# Side-chain swaps in a nanobody against a mycobacterial DUF3060 protein

The target was a DUF3060 domain-containing protein from an unclassified Mycobacterium.

Target sequence: MNWSIPCRAVAAGAIAIAFTSAPTGLAKNGDTHVTGEGVEQTVDCNGATLLVDGTRNVVNALGTCWAISVMGSGHTVVADNVIHDITVYGSNESVFFKNGDPVVWDRGRELGMTNRVSHVGS

Starting nanobody, numbered sequentially along the chain: EVQLVESGGGLVQPGGSLRLSCAASGFISDYDLMSWVRQAPGKGLEWVSYIFQAYGVINYADSVKGRFTISRDNSKNTLYLQMNSLRAEDTASYYCARVPSDPYLPTVWGQGTLVTVSS

Backbone model:
């Protein structure tokens, strides 16, 4: 199955206070919010920031991401190209990027969590 | 300068409940990640929960999911952890932490509050 449509789900009802004007799945300033529970998704960063939350998702980030921020737990993110930074706040996250030279911040490690961010070939 | 002071710890029987508070002095941005982390005697740090207010994100470790609830009251500059259905394995010192949105600023920790779950 070709999952080419970016996940832009809006969960405004449950978190309306935080995102009443900025639907989840369409981040402020063109960012993409991805969430789910144990699903595989393919998204196009389109030059913006990818925000990943939920649990145990596999996210294939096509194109160029300005930045990637990973929250939640147990995610695997595979990105084509990351320009600026990768920041991990969660636990048991794996982020693999094929191209780019982003600054990597593992903020989860300070909180006792373990994560992996690796530059990988093709 | 931000300072964090935890309270609400104590001795409780298995199956009981406690509510922990973390009072912050100084400004806490909605873009700061506020977290609870615990340390059982003789063990390393174990992350419990965090709230990332600006994105509406709340996450829990699997070991506490469904039993613990994190919340934040911006008007009181206070982070809470409601702990229900407590188990002996929840015995630990519970720390509040603020991870600033600016990656060059250090994480701020409280001094901790002890929770003992024992018959």
């Amino acid at each position: 199955m070709n999952w080419s449509i970016p996940c832009r789900a809006v969960a405004a009802g449950a978190i309306a206070i935080a995102f009443t004007s900025a639907p989840t799945g369409l981040a402020k300033n063109g960012d993409t919010h991805v969430t789910g529970e144990g699903v595989e998704q393919t998204v196009d960063c389109n030059g913006a920031t990818l925000l990943v939350d939920g649990t145990r998702n596999v996210v294939n980030a096509l194109g160029t991401c300005w930045a990637i921020s990973v929250m939640g737990s147990g995610h695997t993110v595979v990105a084509d190209n990351v320009i600026h930074d990768i920041t991990v706040y969660g636990s048991n996250e794996s982020v693999f990027f094929k191209n780019g030279d982003p600054v990597v911040w593992d903020r989860g490690r300070e909180l006792g969590m373990t994560n992996r961010v690796s530059h990988v070939g093709s | 300068e931000v300072q964090l002071v935890e309270s609400g710890g104590g001795l409780v029987q298995p199956g009981g409940s406690l509510r922990l508070s973390c009072a912050a002095s100084g400004f806490i941005s909605d873009y700061d990640l506020m977290s609870w982390v615990r340390q059982a005697p003789g063990k390393g740090l174990e992350w419990v929960s965090y709230i990332f207010q600006a994105y509406g994100v709340i996450n829990y470790a699997d070991s506490v999911k469904g039993r613990f609830t994190i919340s934040r009251d911006n008007s009181k500059n206070t982070l809470y952890l409601q702990m229900n259905s407590l188990r002996a394995e929840d015995t630990a010192s519970y720390y509040c932490a603020r991870v600033p949105s600016d990656p060059y600023l250090p994480t701020v920790w409280g001094q901790g509050t002890l929770v003992t779950v024992s018959s």

All structures and binding outcomes here were computed, and none was measured.

## A54M and V99E

The first mutant combined A54M in CDR2 with V99E in CDR3. Binder A54 had no steady contact, while V99 rested against target R107 and L111. The pair was predicted to be highly unfavorable for binding, so the starting design remained the baseline.

No reliable pose emerged. Burying a carboxylate beside target L111 may have been costly, but neither swap was tested alone.

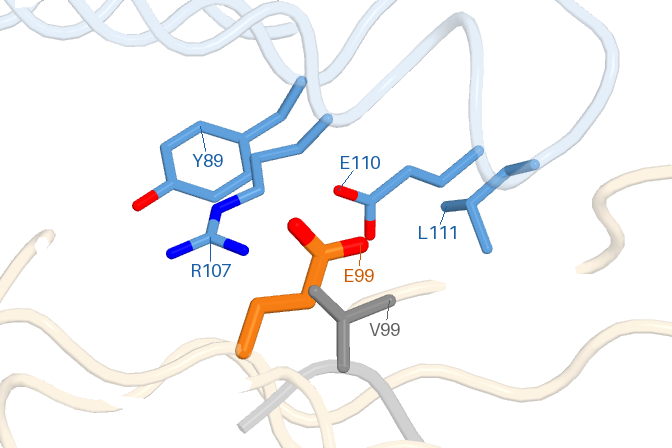
V99E near target Y89, R107, E110 and L111, with the old side chain gray, the new one orange and target residues blue. Dashes in these pictures mark polar contacts in a single prediction; some don't hold up in repeat predictions, and the text doesn't count them.

## A54P and Y55R

These swaps replaced two CDR2 residues that lacked steady target contacts. Set against the baseline, the mutant was about equal in predicted binding and was not kept.

Binder P54 stayed uninvolved, while R55 formed a salt bridge with target D53 and a hydrogen bond to H33. The pose shifted, and losses elsewhere, including binder Y50 and F52 leaving target Y89, may have offset the gains.

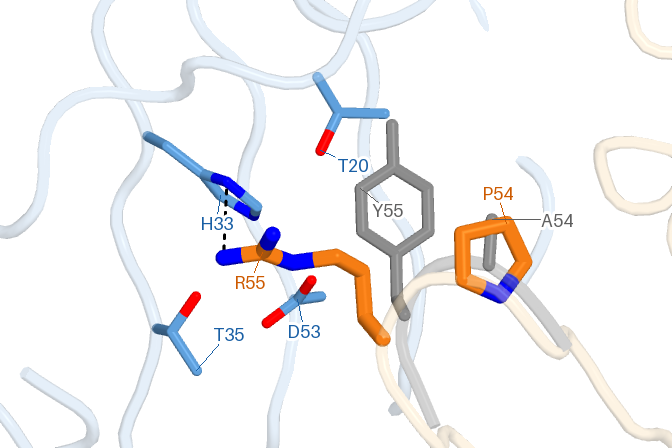
Y55R and A54P with target T20, H33, T35 and D53, the old binder laid onto the new pose.

## V57I

Binder V57, in CDR2, lay against target D53 and M71. The V57I mutant was predicted to be about as good a binder as the baseline, which stayed in place.

Isoleucine touched the same residues, so its extra carbon apparently added little. In the shifted pose, binder N59 left target G72 and binder P100 lost its backbone hydrogen bond to target R107.

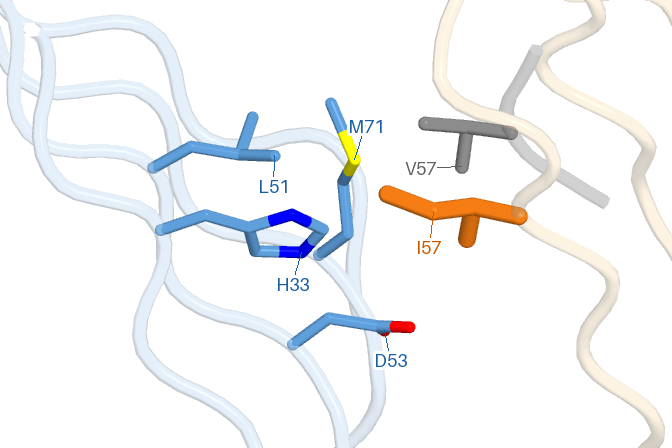
V57I with target H33, L51, D53 and M71.

## Y50H

Binder Y50, in CDR2, hydrogen-bonded to the backbone of target G72 and leaned on Y89. The predicted effect of Y50H was stronger binding, and this mutant became the baseline.

Histidine kept the bond and packed against target M71. The pose shifted, adding a salt bridge from binder K65 to target E37 and hydrogen bonds from binder N59 to the target G54 backbone and from the binder L105 backbone to target R107. The smaller ring probably let the nanobody settle where these polar pairs could form.

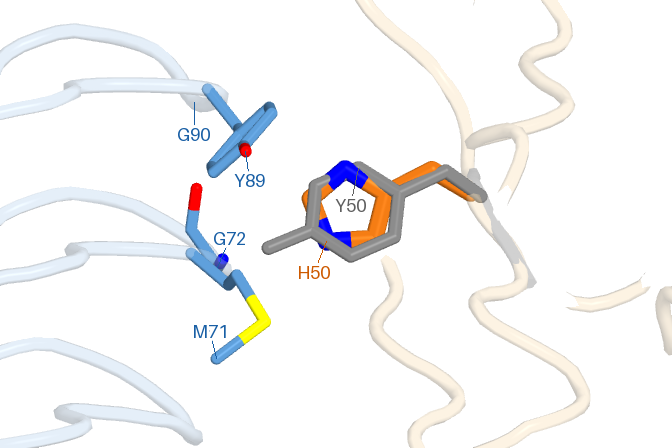
Y50H with target M71, G72, Y89 and G90, the old binder laid onto the new pose.

## V57L

Binder V57 still contacted target D53 and M71. With V57L, predicted binding went down, and valine was retained.

Leucine only grazed those residues, and binder H50 and N59 lost their hydrogen bonds to the target backbone as the pose moved. Leucine branches farther from the main chain than valine or isoleucine, which may have suited this surface poorly.

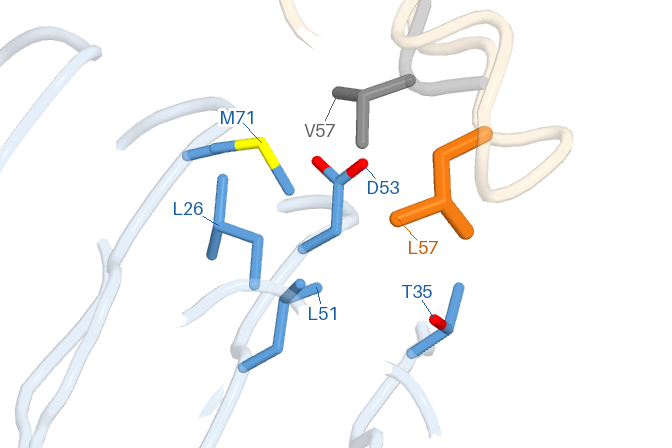
V57L with target L26, T35, L51, D53 and M71.

## Y31R and V57I

Binder Y31, in CDR1, had no steady contact, while V57 sat on target D53 and M71. Together, Y31R and V57I were predicted to be favorable for binding, and both entered the baseline.

Binder I57 additionally reached target H33, R31 found no steady partner, and binder L105 lost its hydrogen bond in the shifted pose. Broader packing may have helped, but V57I had been neutral before Y50H, so neither swap could be given the credit.

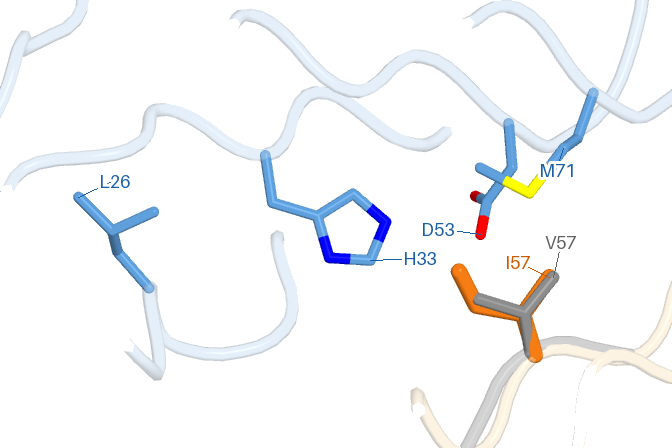
V57I with target L26, H33, D53 and M71.

## F52L

Binder F52, in CDR2, packed against target M71. Compared with the baseline, the F52L mutant showed inferior predicted binding and was dropped.

Leucine still touched target M71, so the contacts did not explain the decline. Aromatic rings often pair well with methionine sulfur, an interaction leucine cannot reproduce.

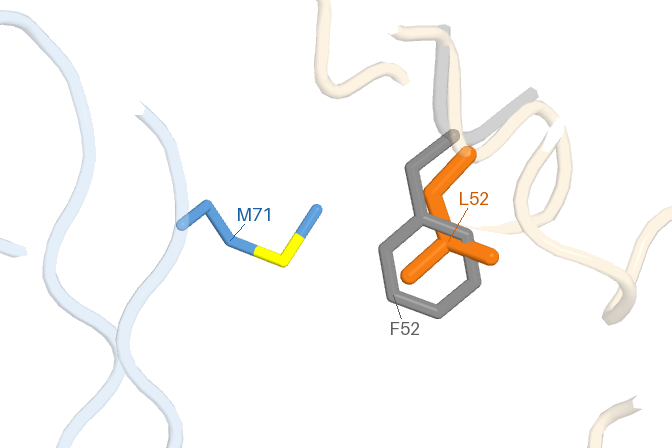
F52L with target M71.

## L105V

Binder L105, in CDR3, made only glancing contact with target R107. The L105V mutant was predicted to be a far worse binder than the baseline, so leucine stayed.

The valine backbone gained a hydrogen bond to target R107, which left the loss unexplained. Branching next to the main chain may have strained the loop.

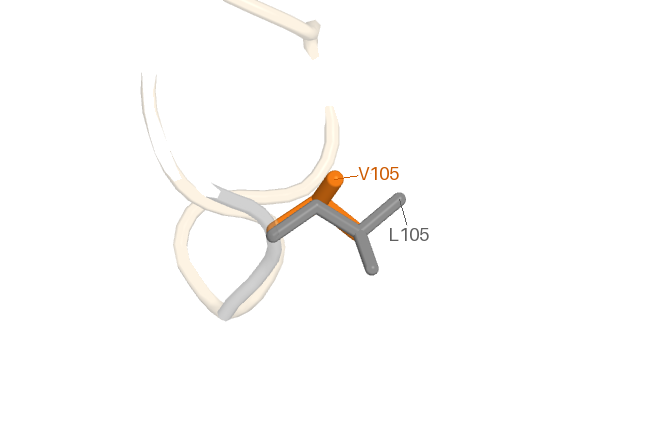
L105V, with no target residue close enough to be drawn.

## P103Q

Binder P103, in CDR3, lay against target W105. The expected effect of P103Q was much weaker binding, and the swap was discarded.

The mutant could not be placed confidently on the target. Proline both stiffens a loop and offers a ring to tryptophan's flat face, and flexible glutamine probably did neither job.

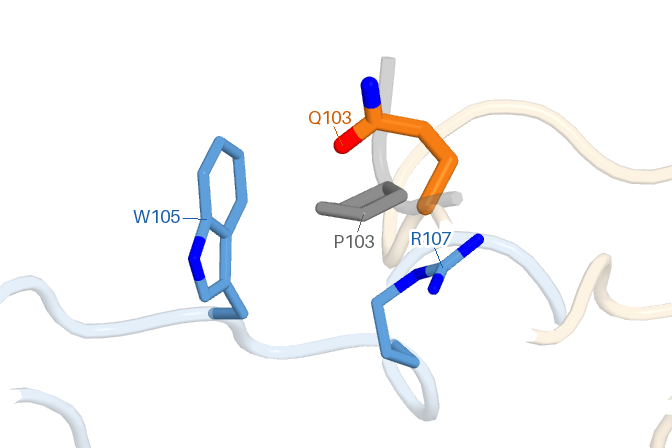
P103Q laid onto the earlier design's pose, with target W105 and R107.

## P103T

This swap put threonine in place of the same proline beside target W105. With P103T, predicted binding fell steeply, leaving the baseline unchanged.

Again there was no dependable pose. Since a compact side chain fared like a long one, proline's ring and backbone constraint seemed more important than size.

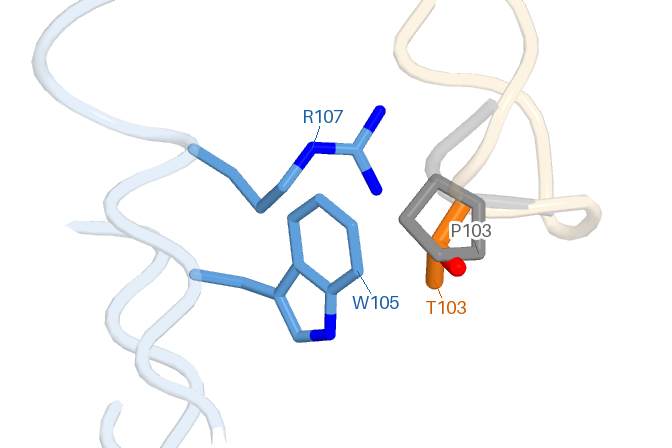
P103T laid onto the earlier design's pose, with target W105 and R107.

## S35L

Binder S35, in CDR1, just brushed target L111. S35L was computed to be strongly unfavorable for binding and was not carried forward.

Leucine did pack against target L111, but the pose changed. Binder H50 traded its bond to target G72 for one to D53, binder W47 left target M113, and binder I57 left target D53. The added bulk probably bought a local contact at the expense of the wider fit.

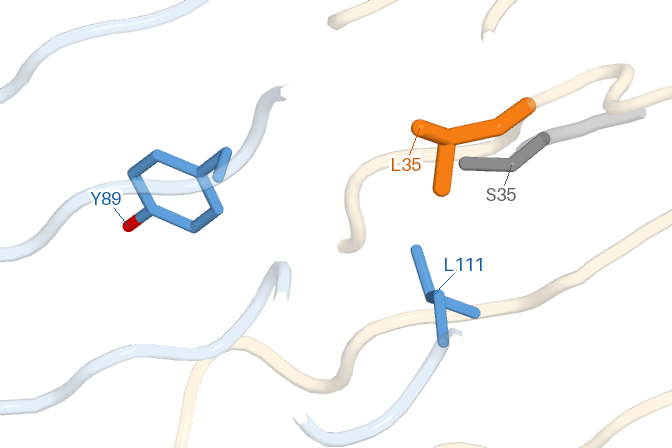
S35L with target Y89 and L111.

## I57W and Y104F

Binder I57 touched target H33, D53 and M71, while binder Y104, in CDR3, rested on target W105. Set against the baseline, the double mutant was far inferior in predicted binding, and neither swap was kept.

Binder F104 still met target W105, and binder W57 spread over target T35, L51, D53 and M71. Binder H50 and N59 lost their hydrogen bonds to the target backbone, as with V57L. Tryptophan may have displaced CDR2, although a cost from removing the Y104 hydroxyl could not be excluded.

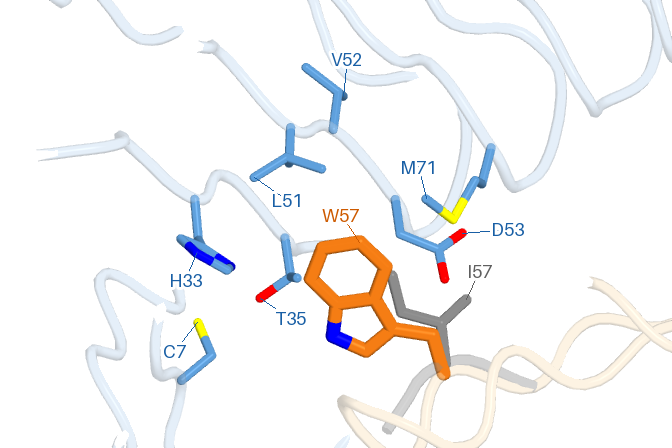
I57W with target C7, H33, T35, L51, V52, D53 and M71, the old binder laid onto the new pose.

## T107S

Binder T107, in CDR3, hydrogen-bonded to target E110. The T107S mutant was predicted to be a better binder than the baseline and replaced it.

Serine kept the bond and also packed against target E110. Binder A97 reached target L111, and the binder L105 backbone regained its bond to target R107. Removing a methyl group while keeping the hydroxyl probably let CDR3 sit closer to these helical residues.

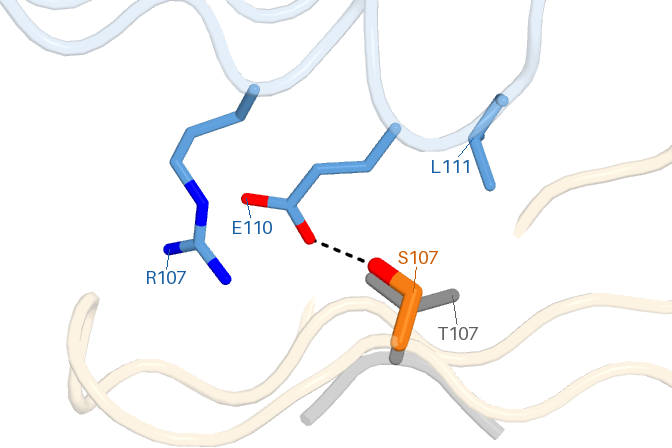
T107S with target R107, E110 and L111.

## S107F

Binder S107 both touched and hydrogen-bonded to target E110. The modelled effect of S107F was far weaker binding, so serine remained.

Phenylalanine contacted target R107, E110 and L111 but had no hydroxyl to offer. Binder P100 and L105 lost their backbone bonds to target R107, and binder A97 left target L111, suggesting that the ring crowded the loop.

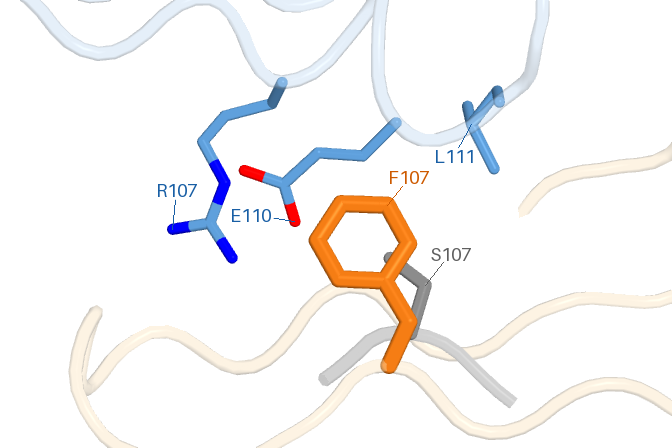
S107F with target R107, E110 and L111.

## Y55K

Binder Y55, in CDR2, had no lasting contact with the target. With Y55K, predicted binding went up, and the swap joined the baseline.

Lysine only skimmed target L51, which binder I57 now also contacted. These small changes did not clearly explain the gain. Positive charge alone was a doubtful reason, since Y55R had been neutral, albeit alongside A54P in the starting design.

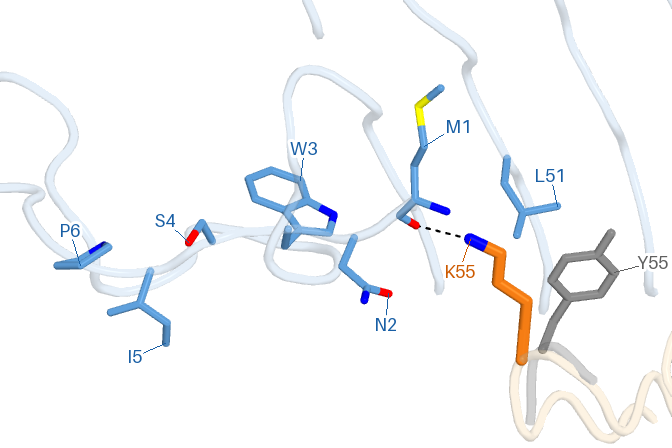
Y55K with target M1, N2, W3, S4, I5, P6 and L51.

## Y31R, Y50H, Y55K, V57I and T107S together

The best design carried these five swaps. It had a confidently modelled interface and was predicted to bind far better than the starting nanobody.

Final sequence: EVQLVESGGGLVQPGGSLRLSCAASGFISDRDLMSWVRQAPGKGLEWVSHIFQAKGIINYADSVKGRFTISRDNSKNTLYLQMNSLRAEDTASYYCARVPSDPYLPSVWGQGTLVTVSS

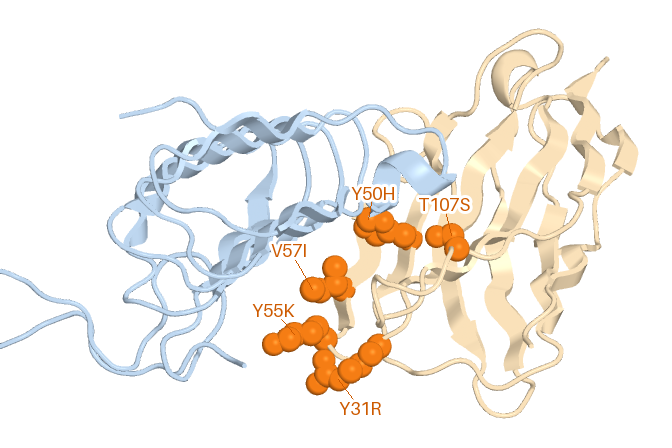
The final complex, with the target pale blue, the binder pale orange and side chains that differ from the start as orange spheres.

## What the predictions favored

In CDR2, the predictions favored histidine at position 50 and retained N59, hydrogen-bonded to the backbone of target G72 and G54 respectively. They preferred an aromatic ring at binder 52 and a compact, beta-branched residue at 57, both against target M71. Lysine was favored over tyrosine at binder 55, for unclear reasons.

In CDR3, they favored proline at position 103 against target W105, leucine at binder 105, and a small hydroxyl side chain at binder 107 facing target E110. The loop's backbone bonded to target R107, while binder V37, A97, V99 and W109 gave target L111 nonpolar surroundings.

The predictions disfavored bulk at binder 35 and 107, leucine at 52 or 57, valine at 105 and replacing P103. Glutamate at 99 and tryptophan at 57 were also suspect, though each was tried only with a second swap. Larger side chains that gained local packing fared poorly when they cost the hydrogen bonds to target G72 or R107.